The target is protein S100 from Neognathae.

Target sequence: MSTPLEDAMNTLIRIFHHYSGKEGDRYKLSKAELKELLASELTDFLSGQNDPLLVDKIMKDLDSNKDNEVDFNEFMTLVAALTVACNDFFEEQLKEEGF

Starting binder sequence: SNSSSLQTIIFAIILARLIKFVLKNPGSPKAQRKINSYERLVDRKDLDPEIRKNFEEQVDVLREIVKNGDPSAAKELEELRKQLIELIKKKEEQ

Predicted structure:
């Protein structure tokens, strides 16, 4: 029986490979695969944001080795940055409520 | 830097979620408190001045939605988000 943290880690791994395994290098995300992942898995974050330039911007920021693909390490950078920012926002909400 | 650029995108994403919450729950005291919290968070971050101004303008529109329930303000948010994307693109070219 896995713990909730182990489940979360496995879910991140499965999600990444679900989209990266569709075409091209099966272990890296193309721009098209990244767009699909963001639209399908981060719908609340990107609701109504299908601008190709935004996806291209995210891709360029994550693609540190300039191969036009995102590996798992780079994907985890995005996940970490999103999670930290969401936590920062949550903590501000606690302050506003007096906790 | 790439980190600073990613920070901009992430705060734009968080703002999009806040907008969705406010439009769904405009009369909720939580809507006003979340707007205040977002504003304070953005104020503490080292963001590009033009990007910060755009975020602040969207916050102002959200406050008007909470106060008045005005559907036309949603169109103003849409325009501000289009401007944000143009600003992000412009800054990357520099």
């Amino acid at each position: 029986m896995s713990t909730p943290l182990e489940d979360a880690m496995n879910t991140l791994i499965r999600i990444f490979h679900h989209y990266s395994g569709k075409e091209g290098d099966r272990y890296k995300l193309s721009k098209a695969e990244l767009k699909e992942l963001l639209a399908s898995e981060l719908t609340d974050f990107l609701s109504g944001q299908n601008d190709p330039l935004l996806v291209d911007k995210i891709m360029k920021d994550l693609d540190s080795n300039k191969d036009n693909e995102v590996d798992f390490n780079e994907f985890m950078t995005l996940v970490a940055a999103l999670t930290v920012a969401c936590n920062d926002f949550f903590e501000e909400q606690l302050k506003e409520e007096g906790f | 830097s790439n980190s600073s650029s990613l920070q901009t995108i992430i705060f734009a994403i968080i703002l999009a979620r806040l907008i969705k919450f406010v439009l769904k729950n405009p009369g909720s005291p939580k809507a006003q408190r979340k707007i205040n919290s977002y504003e304070r968070l953005v104020d503490r971050k080292d963001l590009d001045p033009e990007i910060r101004k755009n975020f602040e303008e969207q916050v102002d529109v959200l406050r008007e939605i909470v106060k008045n329930g005005d559907p036309s303000a949603a169109k103003e948010l849409e325009e501000l988000r289009k401007q944000l994307i143009e600003l992000i693109k412009k800054k990357e070219e520099q």

Nothing here was measured: the structures are predictions, and each change in binding reflects how a model rated the variant's interface.

## Variant 1: I14V

The replacement I14V shortened a side chain on the binder's first helix, where the isoleucine had packed against target A85 and F89. The variant scored about level with the parent, the best design so far, and was not kept. Valine still reached F89 but lost A85, while binder I85 picked up target L53. The position apparently tolerated a slightly smaller hydrophobic residue.

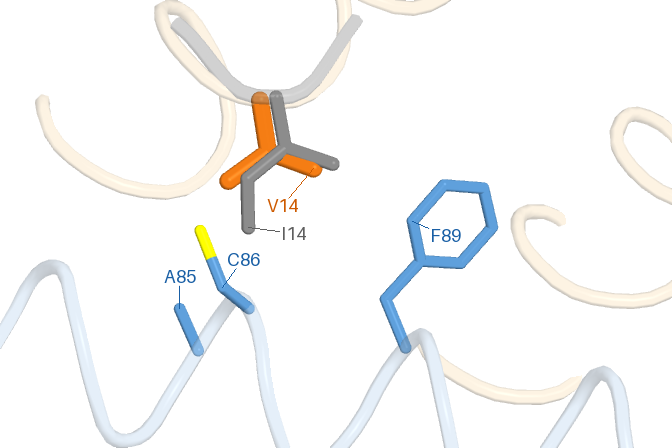
I14V beside target A85, C86 and F89, with the old side chain in gray, the new one in orange and target residues in blue. The close-ups each come from a single predicted structure, whose polar contacts are dashed; only those that persist from model to model count as bonds in the text.

## Variant 2: E92D

Binder E92, on the fourth helix, lay against target K57 and formed a salt bridge with K60. With E92D, predicted affinity was essentially unchanged, and the parent stayed. The shorter aspartate formed salt bridges with both lysines. Either acid seemed to suit this positive patch, and the added pairing brought no evident gain.

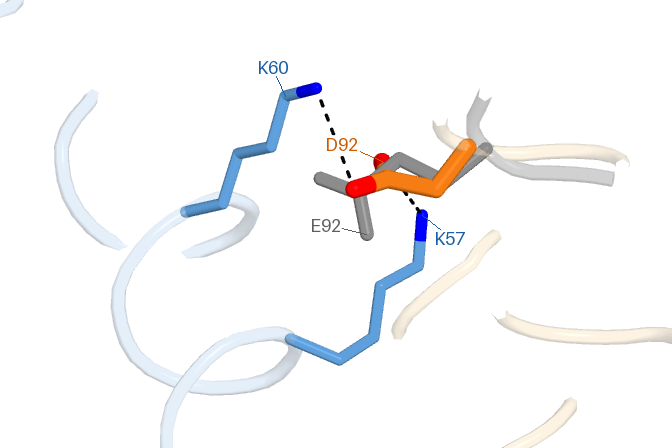
E92D with target K57 and K60.

## Variant 3: S5D

S5D placed a charge near the start of the first helix, where the serine had hydrogen bonded to target K57 and D61. The replacement was computed to be neutral and was dropped. Aspartate made a salt bridge with K57 but also sat close to the negative D61, so attraction and repulsion may have cancelled.

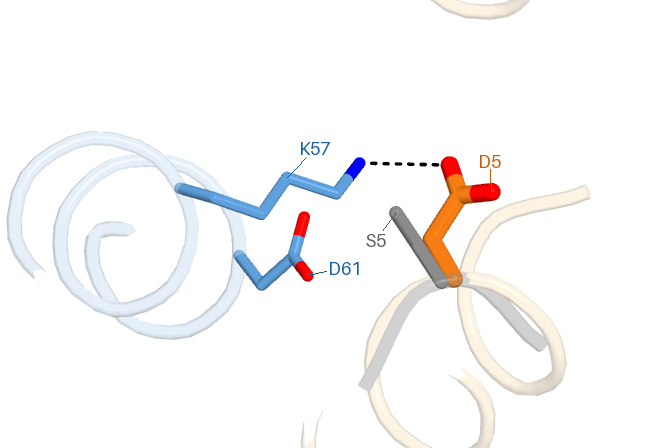
S5D with target K57 and D61.

## Variant 4: K34I/Y38H

K34I/Y38H altered the binder's second helix, where K34 had hydrogen bonded to target Q93 and Y38 had packed on target F89. The variant was expected to be a weaker binder and was set aside. No reliable arrangement of the complex emerged, so its contacts could not be read. Isoleucine cannot hydrogen bond through its side chain, and histidine offers a smaller, more polar ring, but either replacement could have been responsible.

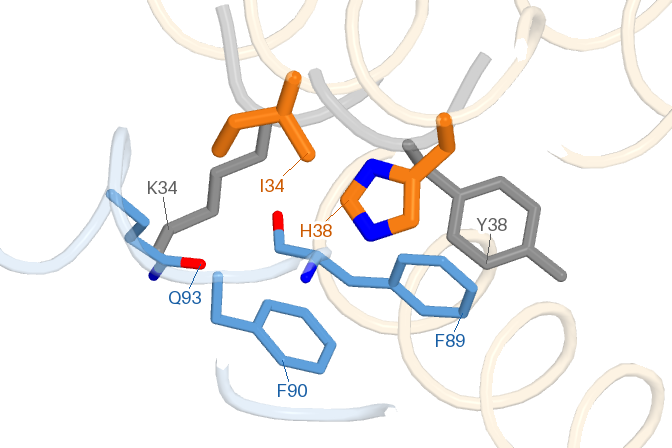
K34I/Y38H with target F89, F90 and Q93.

## Variant 5: R17I/S37N

Binder R17, on the first helix, rested on target D44 and F45. S37, on the second, fitted against target F89, E92 and Q93 and hydrogen bonded to the E92 backbone. With R17I/S37N, predicted affinity decreased sharply, and the parent was retained. The model could not place this binder with confidence. Asparagine may have been too large for the serine's space, although the effect of the branched isoleucine could not be separated from it.

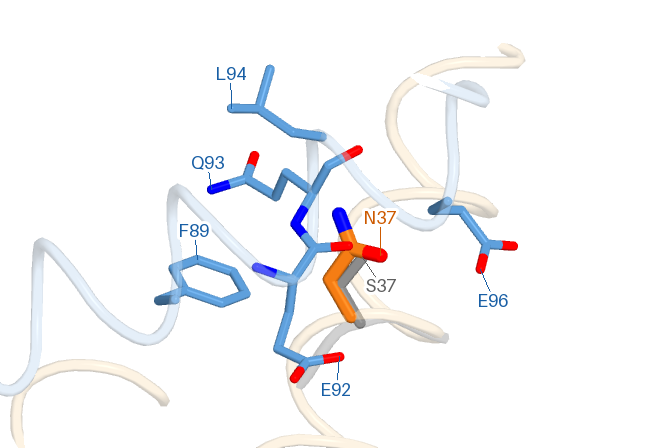
S37N, with the variant laid onto the parent's pose, near target F89, E92, Q93 and E96.

## Variant 6: R44K

R44K exchanged one positive residue for another on the second helix. The arginine had formed a salt bridge with target E92 while lying near the like-charged target K95. This variant scored above the parent and took its place. Lysine kept both the salt bridge and the proximity to K95, and binder L41 lost its contact with target E92. These contacts did not explain the improvement.

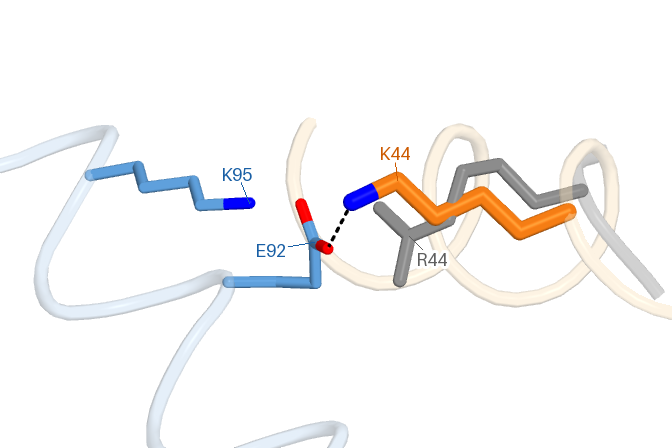
R44K with target E92 and K95.

## Variant 7: L6T

Binder L6, early in the first helix, made a backbone hydrogen bond to target D61. L6T was computed to be unfavorable and was not carried forward. Threonine also hydrogen bonded to D61, so the loss of that partner was not the cause. Threonine is less hydrophobic than leucine and less suited to a helix, and either property may have mattered.

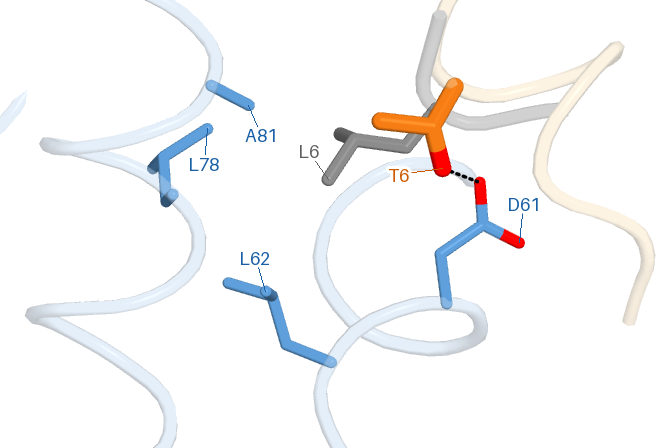
L6T with target D61, L62, L78 and A81.

## Variant 8: I13M

In the parent, I13 in the middle of the first helix packed on target F45. The replacement I13M increased predicted affinity, and the variant became the parent. Methionine touched target L82 as well as F45. Nearby, binder A16 met F45, R17 gained a hydrogen bond between its backbone and that of target D44, and K20 bonded to the target T43 backbone. The longer, flexible side chain probably fitted this hydrophobic hollow better and let the helix settle.

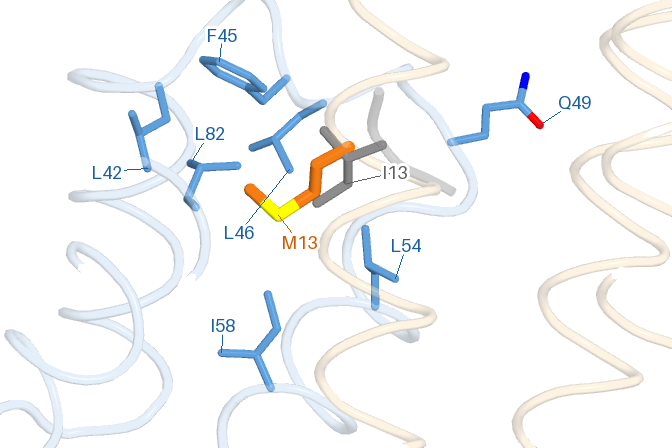
I13M among target F45, L46, L54, I58 and L82.

## Variant 9: M13K/L41N

M13K/L41N put polar residues at two hydrophobic positions. Binder M13 had packed on target F45 and L82, and binder L41, on the second helix, on target D88 and F89. The variant scored far below the parent and was discarded. Its predicted complex was too uncertain to interpret. Burying a lysine's charge is generally costly, and asparagine covers an aromatic ring poorly, so both replacements were plausible causes.

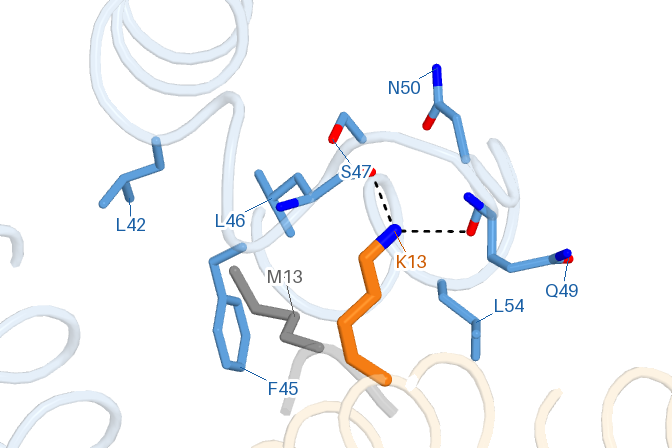
M13K near target L42, F45, L46 and L54.

## Variant 10: A16G

A16G removed the methyl group with which this first-helix residue touched target F45. Predicted affinity hardly moved, and alanine stayed. Glycine made a backbone hydrogen bond to target S47, while binder M13 lost target L82, and binder K20 and R81 lost hydrogen bonds to the target loop at L46 and S47. The alanine's contact therefore seemed dispensable, or else the new bond made up for the losses.

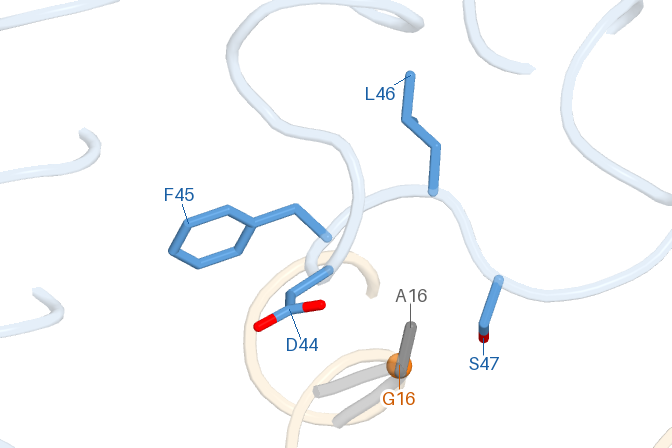
A16G with target D44, F45, L46 and S47.

## Variant 11: L41A/I88F

L41A/I88F shrank one binder side chain and enlarged another. L41 had lain on target D88 and F89, and I88, on the fourth helix, on target K57. The variant was expected to be a much weaker binder and was rejected. Alanine retained only F89, and the phenylalanine merely grazed target L54. The first helix also lost packing against target F45, L82 and C86. A gap at position 41 or bulk at 88 may have shifted the whole binder.

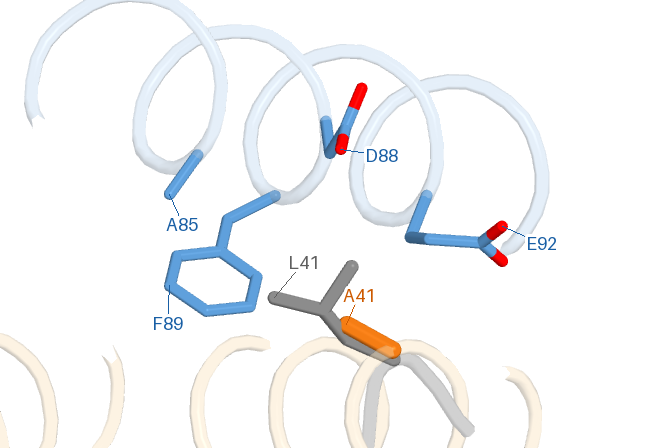
L41A with target A85, D88, F89 and E92.

## Variant 12: R17A/R81K

Binder R17 packed on target D44 and F45 and shared a backbone hydrogen bond with D44. Binder R81, on the fourth helix, touched and hydrogen bonded to target S47. R17A/R81K scored on a par with the parent, which was kept. Alanine preserved the contacts of R17, and lysine still touched S47 without the hydrogen bond. Position 17 evidently worked through atoms in or near its backbone, with little need for a long, charged side chain.

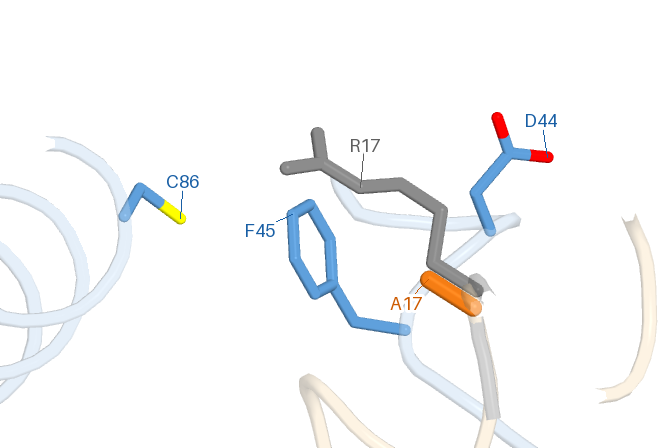
R17A with target D44, F45 and C86.

## Variant 13: R40H

R40, on the binder's second helix, formed salt bridges with target E92 and E96. The replacement R40H left predicted affinity much as it was and was not adopted. Histidine only brushed the two glutamates. The salt bridges seemed to contribute little, as often happens when water competes for charges at the edge of an interface.

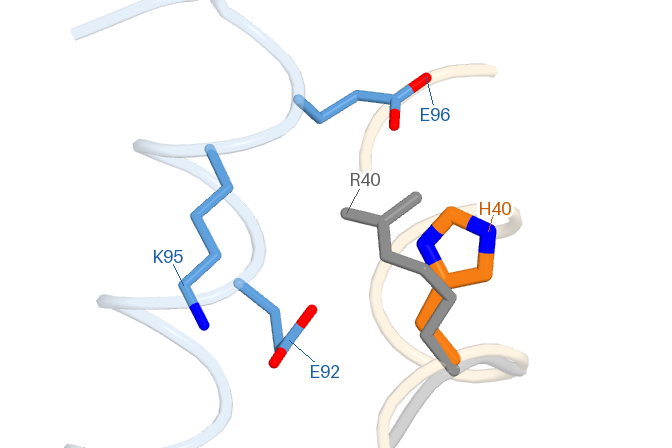
R40H with target E92, K95 and E96.

## Variant 14: K34Q/S37A

K34Q/S37A changed neighbors on the second helix. Binder K34 had hydrogen bonded to target Q93, and S37 had sat against target F89, E92 and Q93, bonding to the E92 backbone. The pair was computed to be favorable, and both replacements entered the parent. Glutamine kept the bond to Q93 and added packing on F89 and Q93. Alanine gave up the serine's hydrogen bond but held its packing. Better coverage of F89 or alanine's preference for helices could have helped, though neither replacement was tested alone.

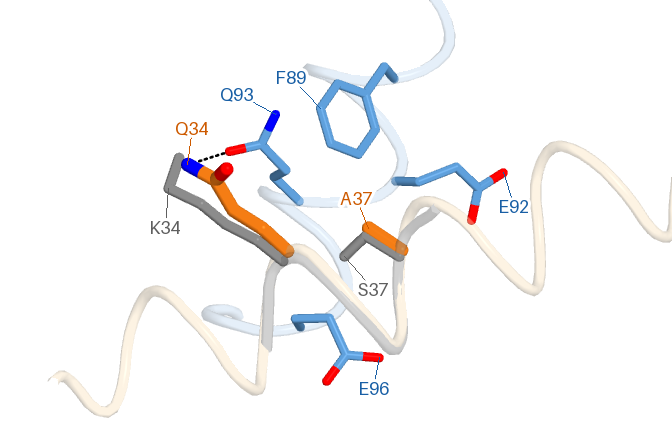
K34Q/S37A with target F89, E92, Q93 and E96.

## Variant 15: Y38F

Y38F removed the hydroxyl from the binder ring that packed on target F89. The variant was expected to bind about as well as the parent, and tyrosine remained. Phenylalanine made only faint contact with F89, which suggested that neither the hydroxyl nor tight ring packing was essential here.

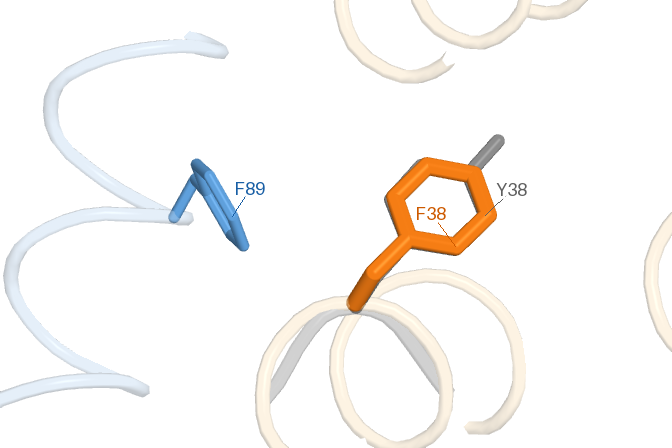
Y38F beside target F89.

## Variant 16: A37M

A37M introduced a long side chain where the binder's alanine sat against target F89, E92 and Q93. Predicted affinity fell steeply, so alanine was retained. Methionine touched the same residues, but binder Q34 lost its hold on Q93 and binder I14 lost target C86. The extra bulk probably wedged the helices apart. A tight space would also fit the result for the variant carrying S37N.

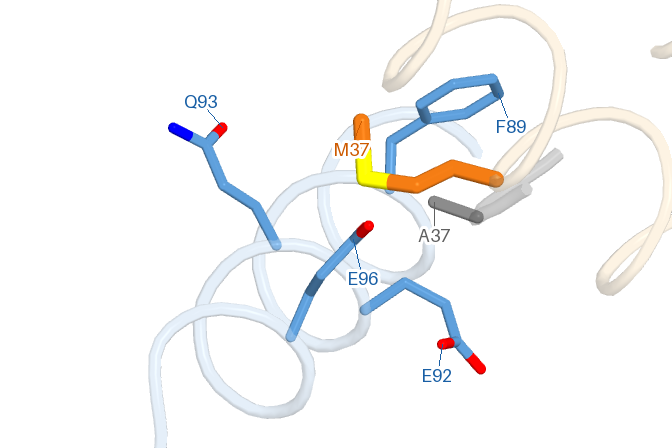
A37M with target F89, E92, Q93 and E96.

## Variant 17: I10A/I14V

I10A/I14V trimmed two residues on the first helix. I10 had packed on target A81 and L82, and I14 on target A85, C86 and F89. The variant scored above the parent and succeeded it. Both smaller residues kept those partners, and binder L6 now packed on target L62, T77 and L78, although L6 lost its backbone bond to D61 and binder Q34 lost Q93. Less bulk may have let the helix sit deeper. I14V alone had been neutral in an earlier parent, which pointed to I10A or to the combination.

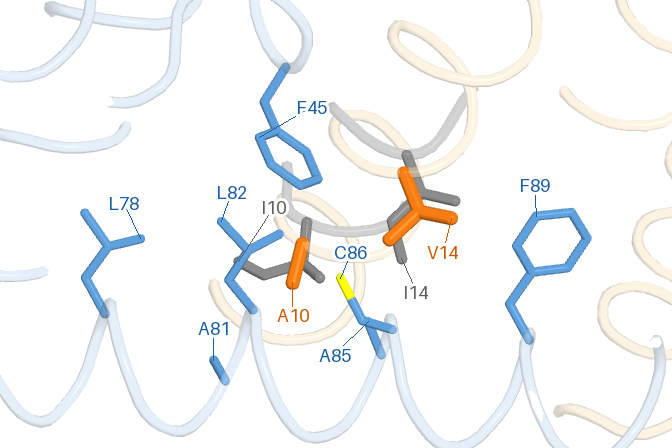
I10A/I14V with target L78, A81, L82, A85, C86 and F89.

## Variant 18: F11L/K89D

Binder F11, on the first helix, touched target A85, and binder K89, on the fourth, lay against target K57. F11L/K89D was computed to make little difference and was not kept. Leucine scarcely reached A85. Aspartate formed salt bridges with target K57 and K60, while binder S5 lost its hydrogen bond to K57. The better charge match may have been offset by these losses.

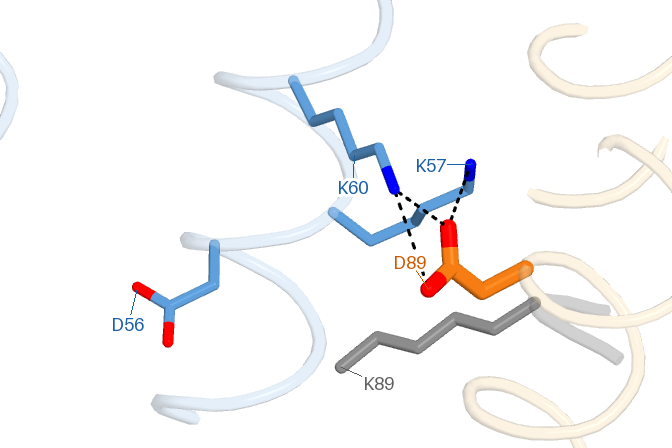
K89D with target D56, K57 and K60.

## Variant 19: Y38F/K89D

Y38F/K89D combined replacements at binder Y38, which packed on target F89, and binder K89, which touched target K57. The variant scored about the same as the parent, which stood. Phenylalanine packed on F89, and aspartate again paired with K57 and K60. Binder S5 again lost its bond to K57, and binder I9 and L18 lost target L54 and F89, respectively. As with E92D, extra salt bridges to these lysines brought no predicted gain.

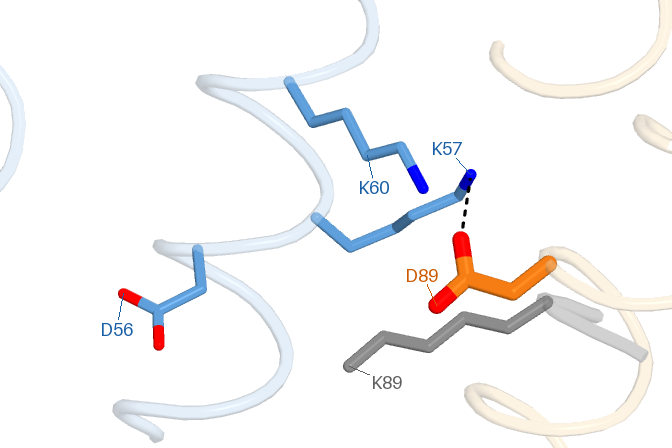
K89D near target D56, K57 and K60.

## The best design

Variant 17 was the best overall. It carried I10A/I13M/I14V/K34Q/S37A/R44K and was expected to be a much stronger binder than the starting design, with a confidently modelled interface.

Final binder sequence: SNSSSLQTIAFAMVLARLIKFVLKNPGSPKAQRQINAYERLVDKKDLDPEIRKNFEEQVDVLREIVKNGDPSAAKELEELRKQLIELIKKKEEQ

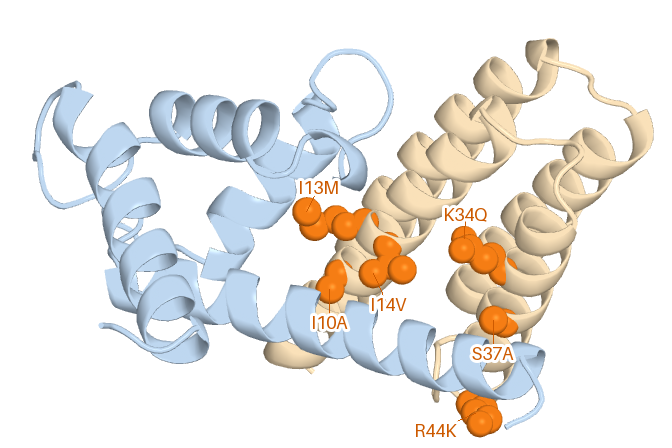
The whole final complex, with the target in pale blue, the binder in pale orange and side chains that differ from the start as orange spheres.

## What the target wants

The predictions favored a closely fitted hydrophobic face on the binder's first helix. Leucine at 6 lay against target L62, T77, L78 and A81, and isoleucine at 9 against L54, K57 and I58. Flexible methionine at 13 reached target F45, I58 and L82. Alanine at 10 and valine at 14 were favored together along the target helix from A81 to F89.

On the second helix, they favored enclosing target F89 with a small residue at 37, leucine at 41 and tyrosine or phenylalanine at 38. Glutamine at 34 was favored in combination with alanine at 37, and lysine was preferred to arginine at 44. Binder positions 5, 16, 17, 40, 81, 89 and 92 tolerated the replacements of variants that scored level, and added salt bridges to target K57 and K60 offered no computed advantage.

The clearest things to avoid were bulk at 37 and threonine at 6. The predictions also disfavored K34I/Y38H, R17I/S37N, M13K/L41N and L41A/I88F as pairs, which argued for keeping 13 and 41 large and hydrophobic without establishing the cost of each replacement.